# Nanobody substitutions against an archaeal thiamine-binding domain protein

Target, an archaeal thiamine-binding protein domain-containing protein: MVVVVELSVVPLGLGPSVSRLIAEGIKELERRGVKYQLTPMSTVYEASSVEEAFEAAKAVHEAIFKAGAVRLVTTVKVDDRRDVERKRMEEKVEAVRKILGES

Starting nanobody: QVQLVESGGGLAKPGGSLRLSCVATGTIGIPNIMGWYRQAPGKDRELVAEIFRRGLIIYADSVKGRFTISRDDAKNAVYLQMSDLKSEDTAVYYCNIESAKSSKSSGDYDSYWGQGTRVTVSS

Co-folded model of the target and the binder:
Amino acid sequence: MVVVVELSVVPLGLGPSVSRLIAEGIKELERRGVKYQLTPMSTVYEASSVEEAFEAAKAVHEAIFKAGAVRLVTTVKVDDRRDVERKRMEEKVEAVRKILGES
Amino acid sequence: QVQLVESGGGLAKPGGSLRLSCVATGTIGIPNIMGWYRQAPGKDRELVAEIFRRGLIIYADSVKGRFTISRDDAKNAVYLQMSDLKSEDTAVYYCNIESAKSSKSSGDYDSYWGQGTRVTVSS
């Protein structure tokens, strides 16, 4: 079973080193062997369960605090689809491309 | 017993180039993050570059555009190509490899460090 997560962590109250703080959070996904993709606005990743989805999000959040953040706004969007066959990140992108007429 | 063997350090002139190599011996698990750090006399150890298994690369601002990190997972090796060397690059360079203890999403990892290789840039 695959749960798709969109995770956004926004550090507040710090200057221009925000990208370095985000990178410390991504190390946590790397250490956990999580399949993730970076986007300009967020990180999309797969989890095998809702529990793992939130555990990974928590780990990223805590890692960014440990790296020196003083305030975080974290958004977790979970796509947990149990009415049809489990979909992966690539399959969701391909479905939109098919609608848009891309091959 | 895991050991990281660093090589390629030495003396260079400003504008010159060096290539650092770091190869792990023994069984190190699943290498997730590999990187180079450096420590100049009287300063704290600082990140130079990191390369993640999934391809993300991070450079310190001071080396961006001059240094290139790469990895060879078949050899459990990480490399640092240093170009346009400056006197402020003088330091002991340390290799670091983080490897997962398990394929599960536990977050547990081992961290291995080399003994350091000296780079001196002088006119």

The site centers on a target helix carrying K27, E30, R31 and R32, beside a strand carrying Y36 and L38. Numbering is sequential along each chain and follows no antibody scheme.

The nanobody's CDR1 (N32, I33) and CDR2 (F52, R53, R54) gather around target E30, while CDR3 meets target R31 and R32. Binder E50 and E98 form salt bridges with target K27 and R31, respectively.

Every structure and binding outcome here is computed, not measured. Each step makes substitutions in the template, the best nanobody so far.

## Step 1: S105G

Problem: Does S105G improve predicted binding to the target?

Solution: Yes. In CDR3, S105 rests against target R32, whereas glycine only grazes it. The gain may come from less crowding or a freer backbone. S105G joins the template.

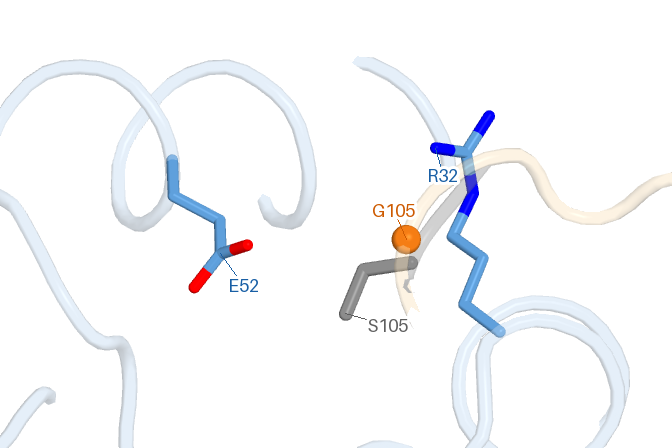
S105G near target R32 and E52, with the old side chain gray, the new residue orange and target residues blue. Only one of the repeated predictions is pictured each time, with dashes for its possible hydrogen bonds; the text goes by what most predictions agree on, which may be fewer bonds.

## Step 2: I33V, R54D and S106N

Problem: Should the combination of I33V, R54D and S106N be avoided?

Solution: Yes, predicted binding drops sharply. In the template, I33 lies against target K27 and E30, R54 hydrogen-bonds to target E30 and V34, and S106 brushes target R32. The variant has no reliable pose, and this step cannot single out a cause. The template stays.

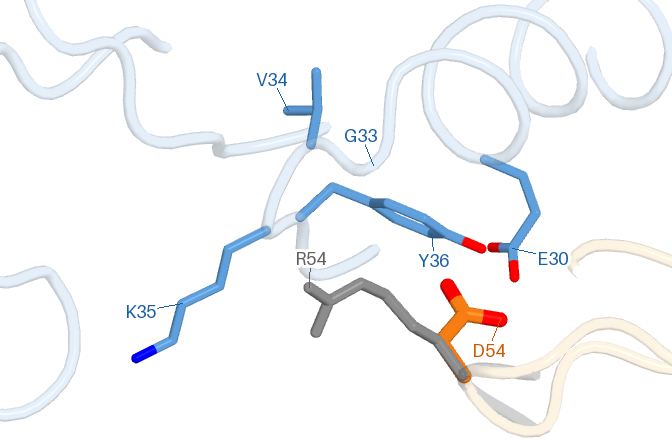
R54D, overlaid on the template's pose, near target E30, V34 and Y36.

## Step 3: G107D

Problem: Could G107D weaken the interaction with the target?

Solution: Yes, it is predicted to weaken it greatly. G107 in CDR3 hardly reaches target R31 and R32, yet aspartate leaves no dependable pose, despite complementing their charge. The loop may need glycine's small size or flexibility, and the template keeps it.

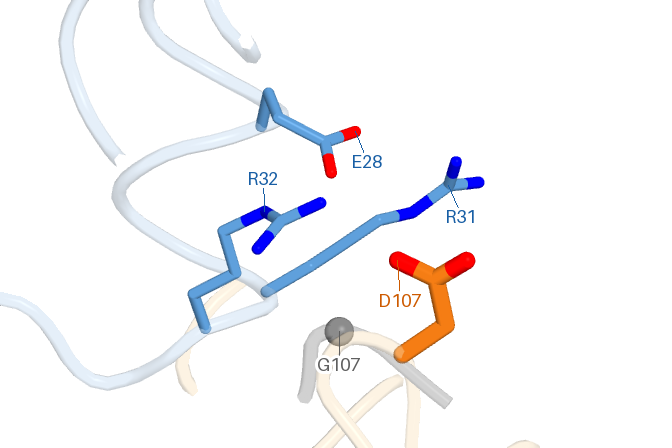
G107D near target E28, R31 and R32.

## Step 4: I33V

Problem: Does the I33V variant weaken or strengthen the association with the target?

Solution: It greatly weakens the modelled association. Isoleucine sits against target K27 and E30, but with valine, just one carbon smaller, the nanobody cannot be placed with confidence. A close fit seems necessary, so I33 stays. This substitution alone could account for step 2.

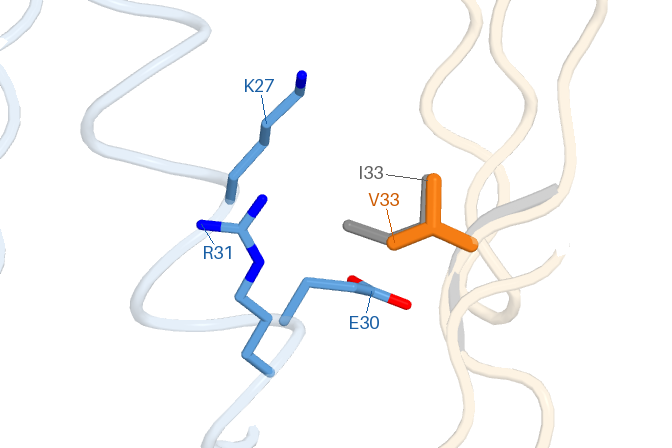
I33V, overlaid on the template's pose, near target K27, E30 and R31.

## Step 5: G105V

Problem: Is G105V harmful or helpful to the complex?

Solution: It is predicted to be very harmful. Glycine skims target R32, while valine yields no trustworthy pose. Glycine beats serine here and branched valine fares worst, suggesting a tight space or a demanding backbone turn. G105 stays.

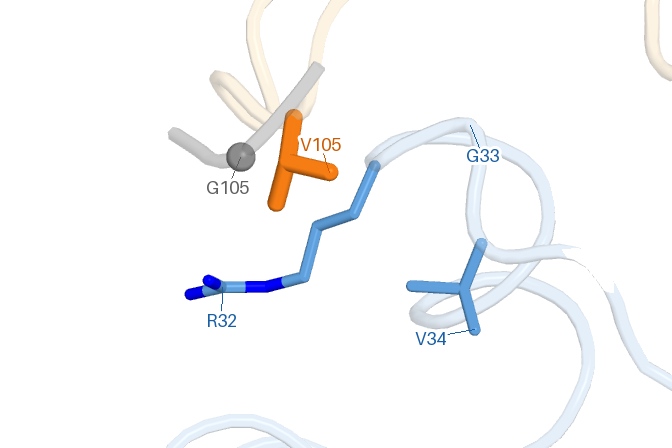
G105V near target R32, G33 and V34.

## Step 6: S106T

Problem: Does S106T improve binding to the target?

Solution: No, it is predicted to be roughly neutral. A light touch on target R32 becomes a hydrogen bond from the threonine backbone. Binder N32 also gains a bond to the backbone of target R31, while binder I58 loses its packing against target A23. These shifts may cancel, and the template is unchanged.

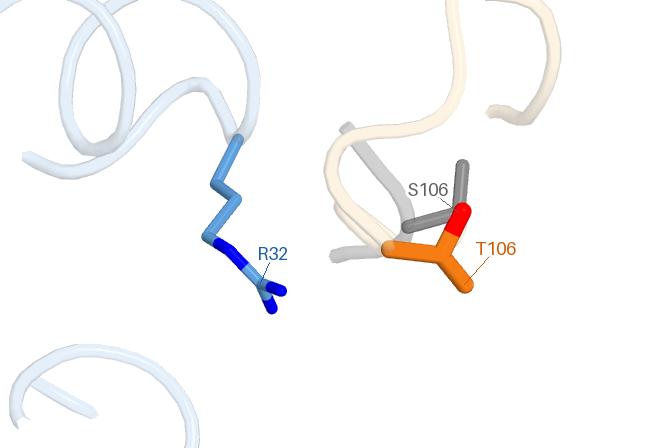
S106T beside target R32.

## Step 7: R54V

Problem: Should R54V be avoided?

Solution: Yes, expected binding falls steeply. In CDR2, R54 lies along target E30, K35 and Y36 and hydrogen-bonds to the backbone of target V34. Valine gives no reliable pose, plausibly because a short, nonpolar side chain cannot supply that bond. It is not adopted.

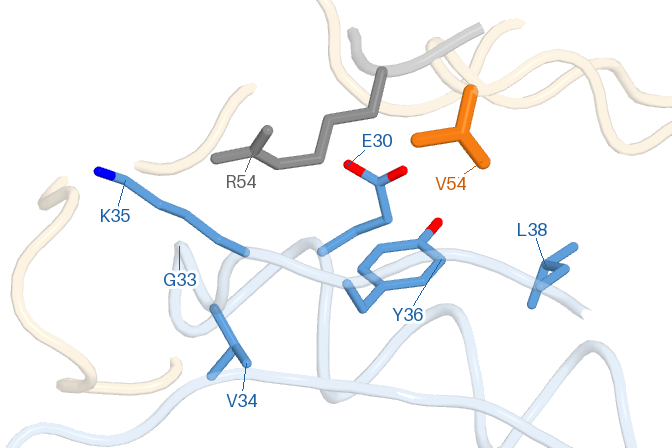
R54V near target E30, V34, K35 and Y36.

## Step 8: R54Q

Problem: Could R54Q weaken the interaction with the target?

Solution: Unlikely; it is predicted to strengthen it greatly. Glutamine keeps the hydrogen bonds to target E30 and V34, gives up packing against target K35, and adds a bond to the backbone of target Y36. Its amide both donates and accepts hydrogen bonds, which probably suits this exposed backbone. Removing a positive charge beside target K35 may also help. R54Q joins the template.

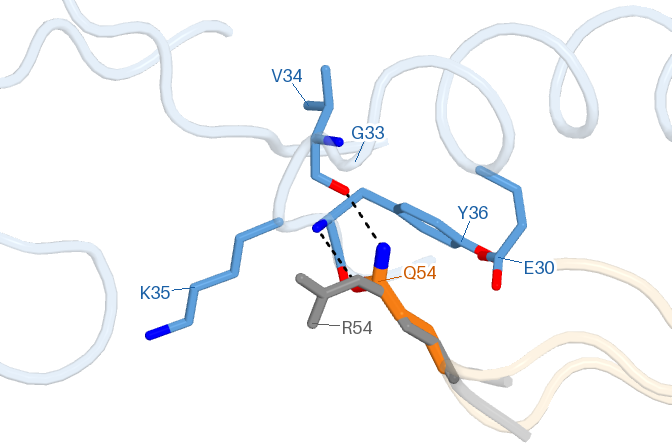
R54Q near target E30, V34, K35 and Y36.

## Step 9: N32L

Problem: Does the N32L variant weaken or strengthen the association with the target?

Solution: It does neither in the prediction. N32 in CDR1 touches target E30 and hydrogen-bonds to its backbone. Leucine leans on target R31 instead, while binder G105 gains a backbone-to-backbone bond with target R32. The trade appears even, and N32 stays.

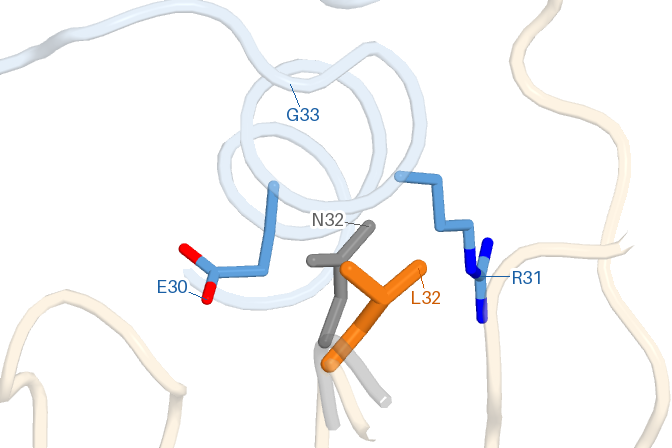
N32L near target E30, R31 and G33.

## Step 10: I58V, S103P and K104R

Problem: Are I58V, S103P and K104R together harmful or helpful to the complex?

Solution: Helpful, as modelled. In CDR3, K104 only grazes target R32, whereas arginine forms a salt bridge with target E52 and a hydrogen bond to the backbone of target E46. P103 keeps serine's faint contact with target R32 and also brushes target G33. In CDR2, I58V trades packing against target A23 for light contact with target R20 and A23.

The hydrogen bond from binder G105 to target R32 also becomes backbone-to-backbone. Arginine's new bonds are a plausible source of the gain, but no variant isolates them. All three substitutions join the template.

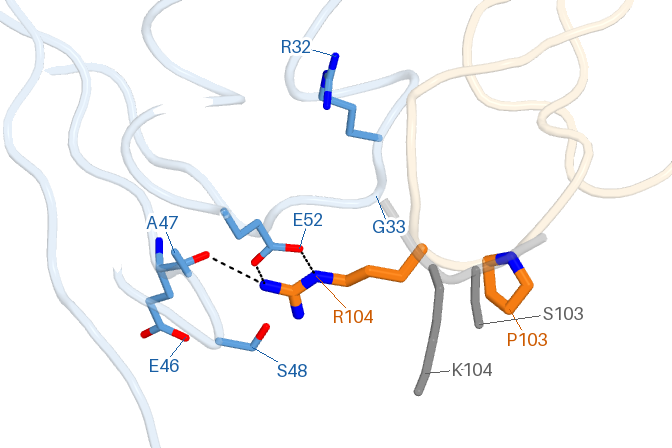
K104R and S103P near target R32, G33, E46 and E52.

## Step 11: N32L

Problem: Does N32L improve binding in the updated template?

Solution: No, predicted binding is again about level. Leucine loses asparagine's hydrogen bond to the backbone of target E30 but rests against both target E30 and R31. Packing may compensate for the bond. The template keeps N32.

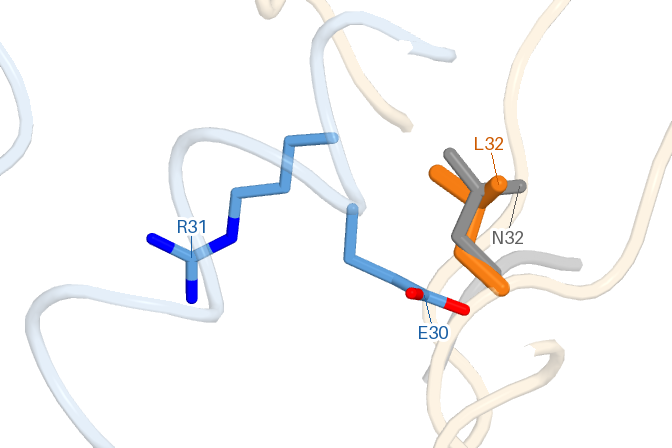
N32L beside target E30 and R31.

## Step 12: Y109L

Problem: Should Y109L be avoided?

Solution: Yes, computed binding drops sharply. Both side chains at this CDR3 position lie against target R31, but contacts disappear elsewhere. Target E30 loses its packing with binder N32 and its bond from the backbone of binder Q54, and binder R104 loses its bond to target E46. Tyrosine's broad ring may hold the wider interface in register. Y109 stays.

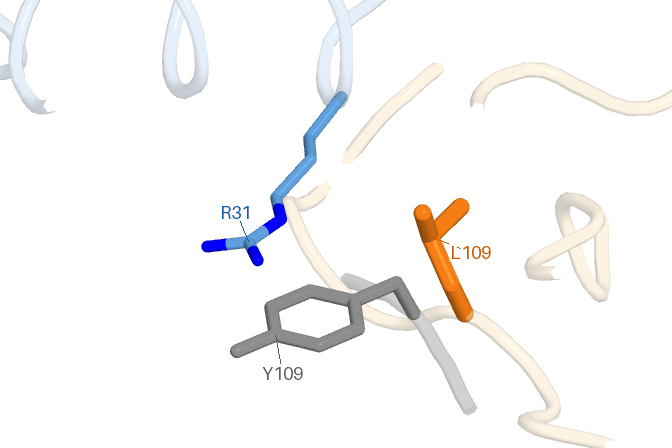
Y109L beside target R31.

## Step 13: Q54R

Problem: Could Q54R weaken the interaction with the target?

Solution: Yes, a large loss is predicted. Arginine keeps the bond from its own backbone to target E30, still bonds to target Y36 and regains contact with target K35. However, it lacks glutamine's side-chain hydrogen bonds to target E30 and V34. As in step 8, the neutral amide seems the better fit, and Q54 stays.

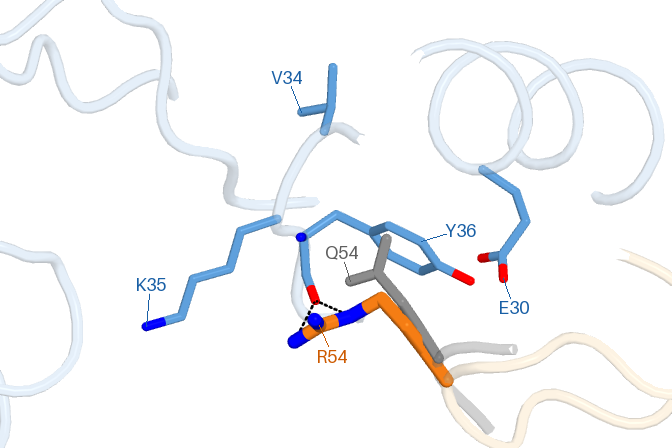
Q54R near target E30, V34, K35 and Y36.

## Step 14: S106H

Problem: Does the S106H variant weaken or strengthen the association with the target?

Solution: It is expected to do neither. Serine and histidine both bond to target R32 through their own backbone, which may explain why the side chain matters little, as with threonine. S106 stays.

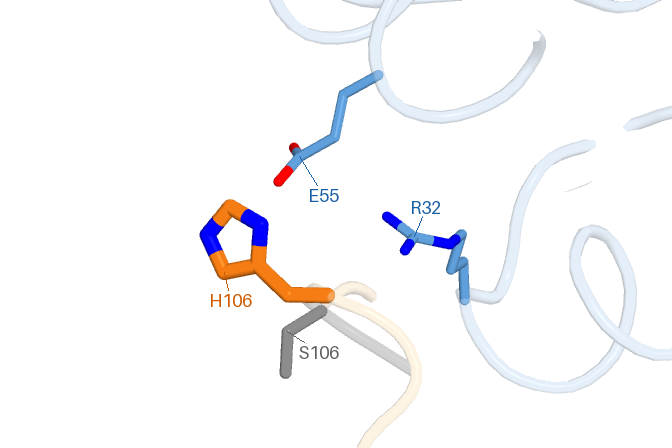
S106H near target R32 and E55.

## Step 15: I33D, E98Y and R104L

Problem: Are I33D, E98Y and R104L together harmful or helpful to the complex?

Solution: Very harmful in the prediction, which finds no dependable pose. I33D puts a charge where isoleucine meets target K27 and E30. E98Y and R104L remove the charges that pair with target R31 and E52, respectively. Any of these could contribute, and none is carried forward.

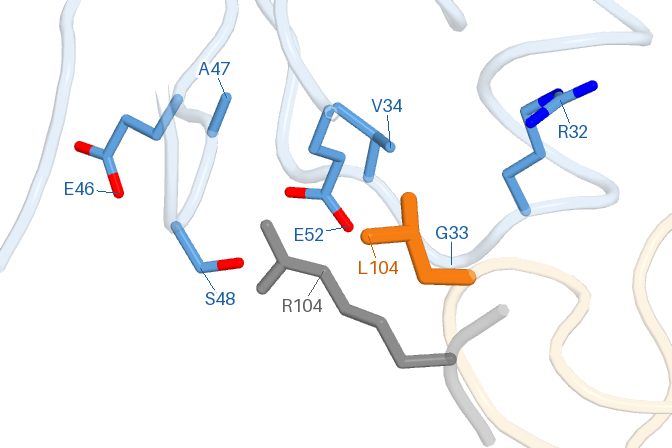
R104L, overlaid on the template's pose, near target R32, E46 and E52.

## Step 16: N32W

Problem: Does N32W improve binding to the target?

Solution: No, it makes predicted binding worse. Tryptophan lies against target E30 and G33 but lacks asparagine's bond to the target backbone. Leucine loses that bond without penalty, so the ring's bulk or shape is the likelier problem. N32 stays.

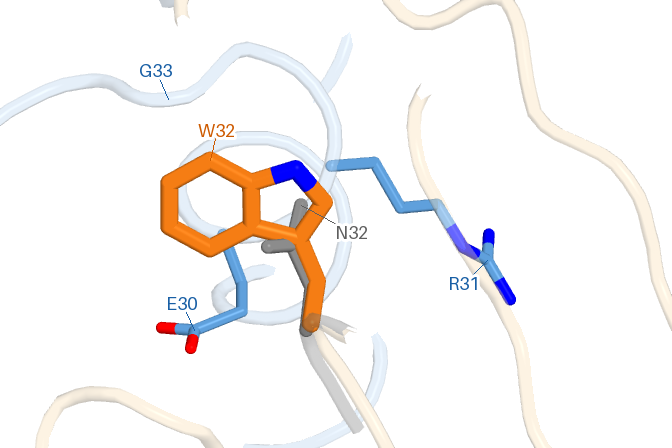
N32W near target E30, R31 and G33.

## Step 17: I33M

Problem: Should I33M be avoided?

Solution: Yes, modelled binding falls greatly. Isoleucine fits against target K27 and E30, whereas methionine makes no lasting contact. Binder N32 and F52 also lose their packing against target E30 and I26, respectively. Together with I33V, this suggests that both isoleucine's size and its branching matter. I33 stays.

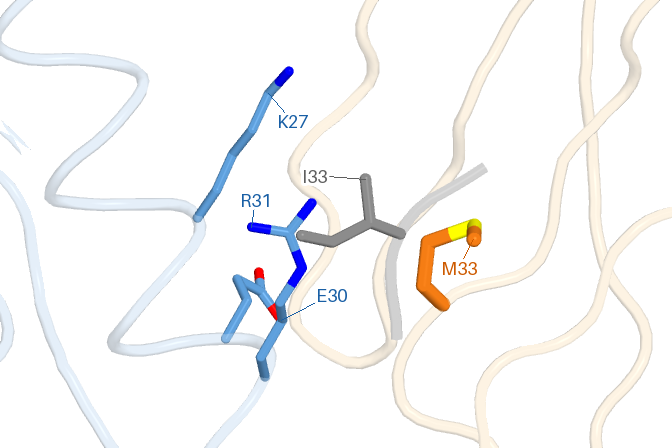
I33M near target K27, E30 and R31.

## The best design

The final template carries R54Q, I58V, S103P, K104R and S105G. It has a confidently modelled interface and is predicted to bind far better than the starting nanobody.

Final sequence: QVQLVESGGGLAKPGGSLRLSCVATGTIGIPNIMGWYRQAPGKDRELVAEIFRQGLIVYADSVKGRFTISRDDAKNAVYLQMSDLKSEDTAVYYCNIESAKSPRGSGDYDSYWGQGTRVTVSS

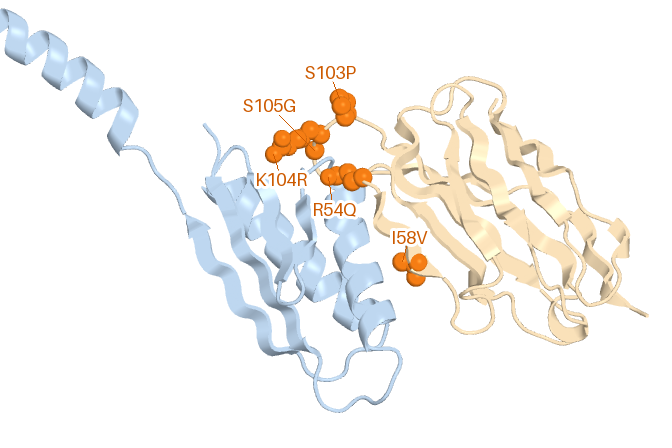
The final complex, with the target pale blue, the binder pale orange and side chains that differ from the start as orange spheres.

## What this target wants from a binder

Around target K27, E30 and the neighboring V34 and Y36 backbone, the predictions favor isoleucine at binder position 33 and glutamine's neutral amide at 54. Binder F52 and L56 add hydrophobic packing, and E50 and E98 add salt bridges, though none of these four is tested alone.

Along target R31 and R32, they favor tyrosine at binder position 109 and glycines at 105 and 107. Binder R104, reaching target E46 and E52, is favored as part of a set with V58 and P103. Binder position 106 tolerates serine, threonine or histidine, and 32 tolerates asparagine or leucine.

The predictions argue against giving the binder valine or methionine at 33, valine or arginine at 54, valine at 105, aspartate at 107, leucine at 109 or, less severely, tryptophan at 32.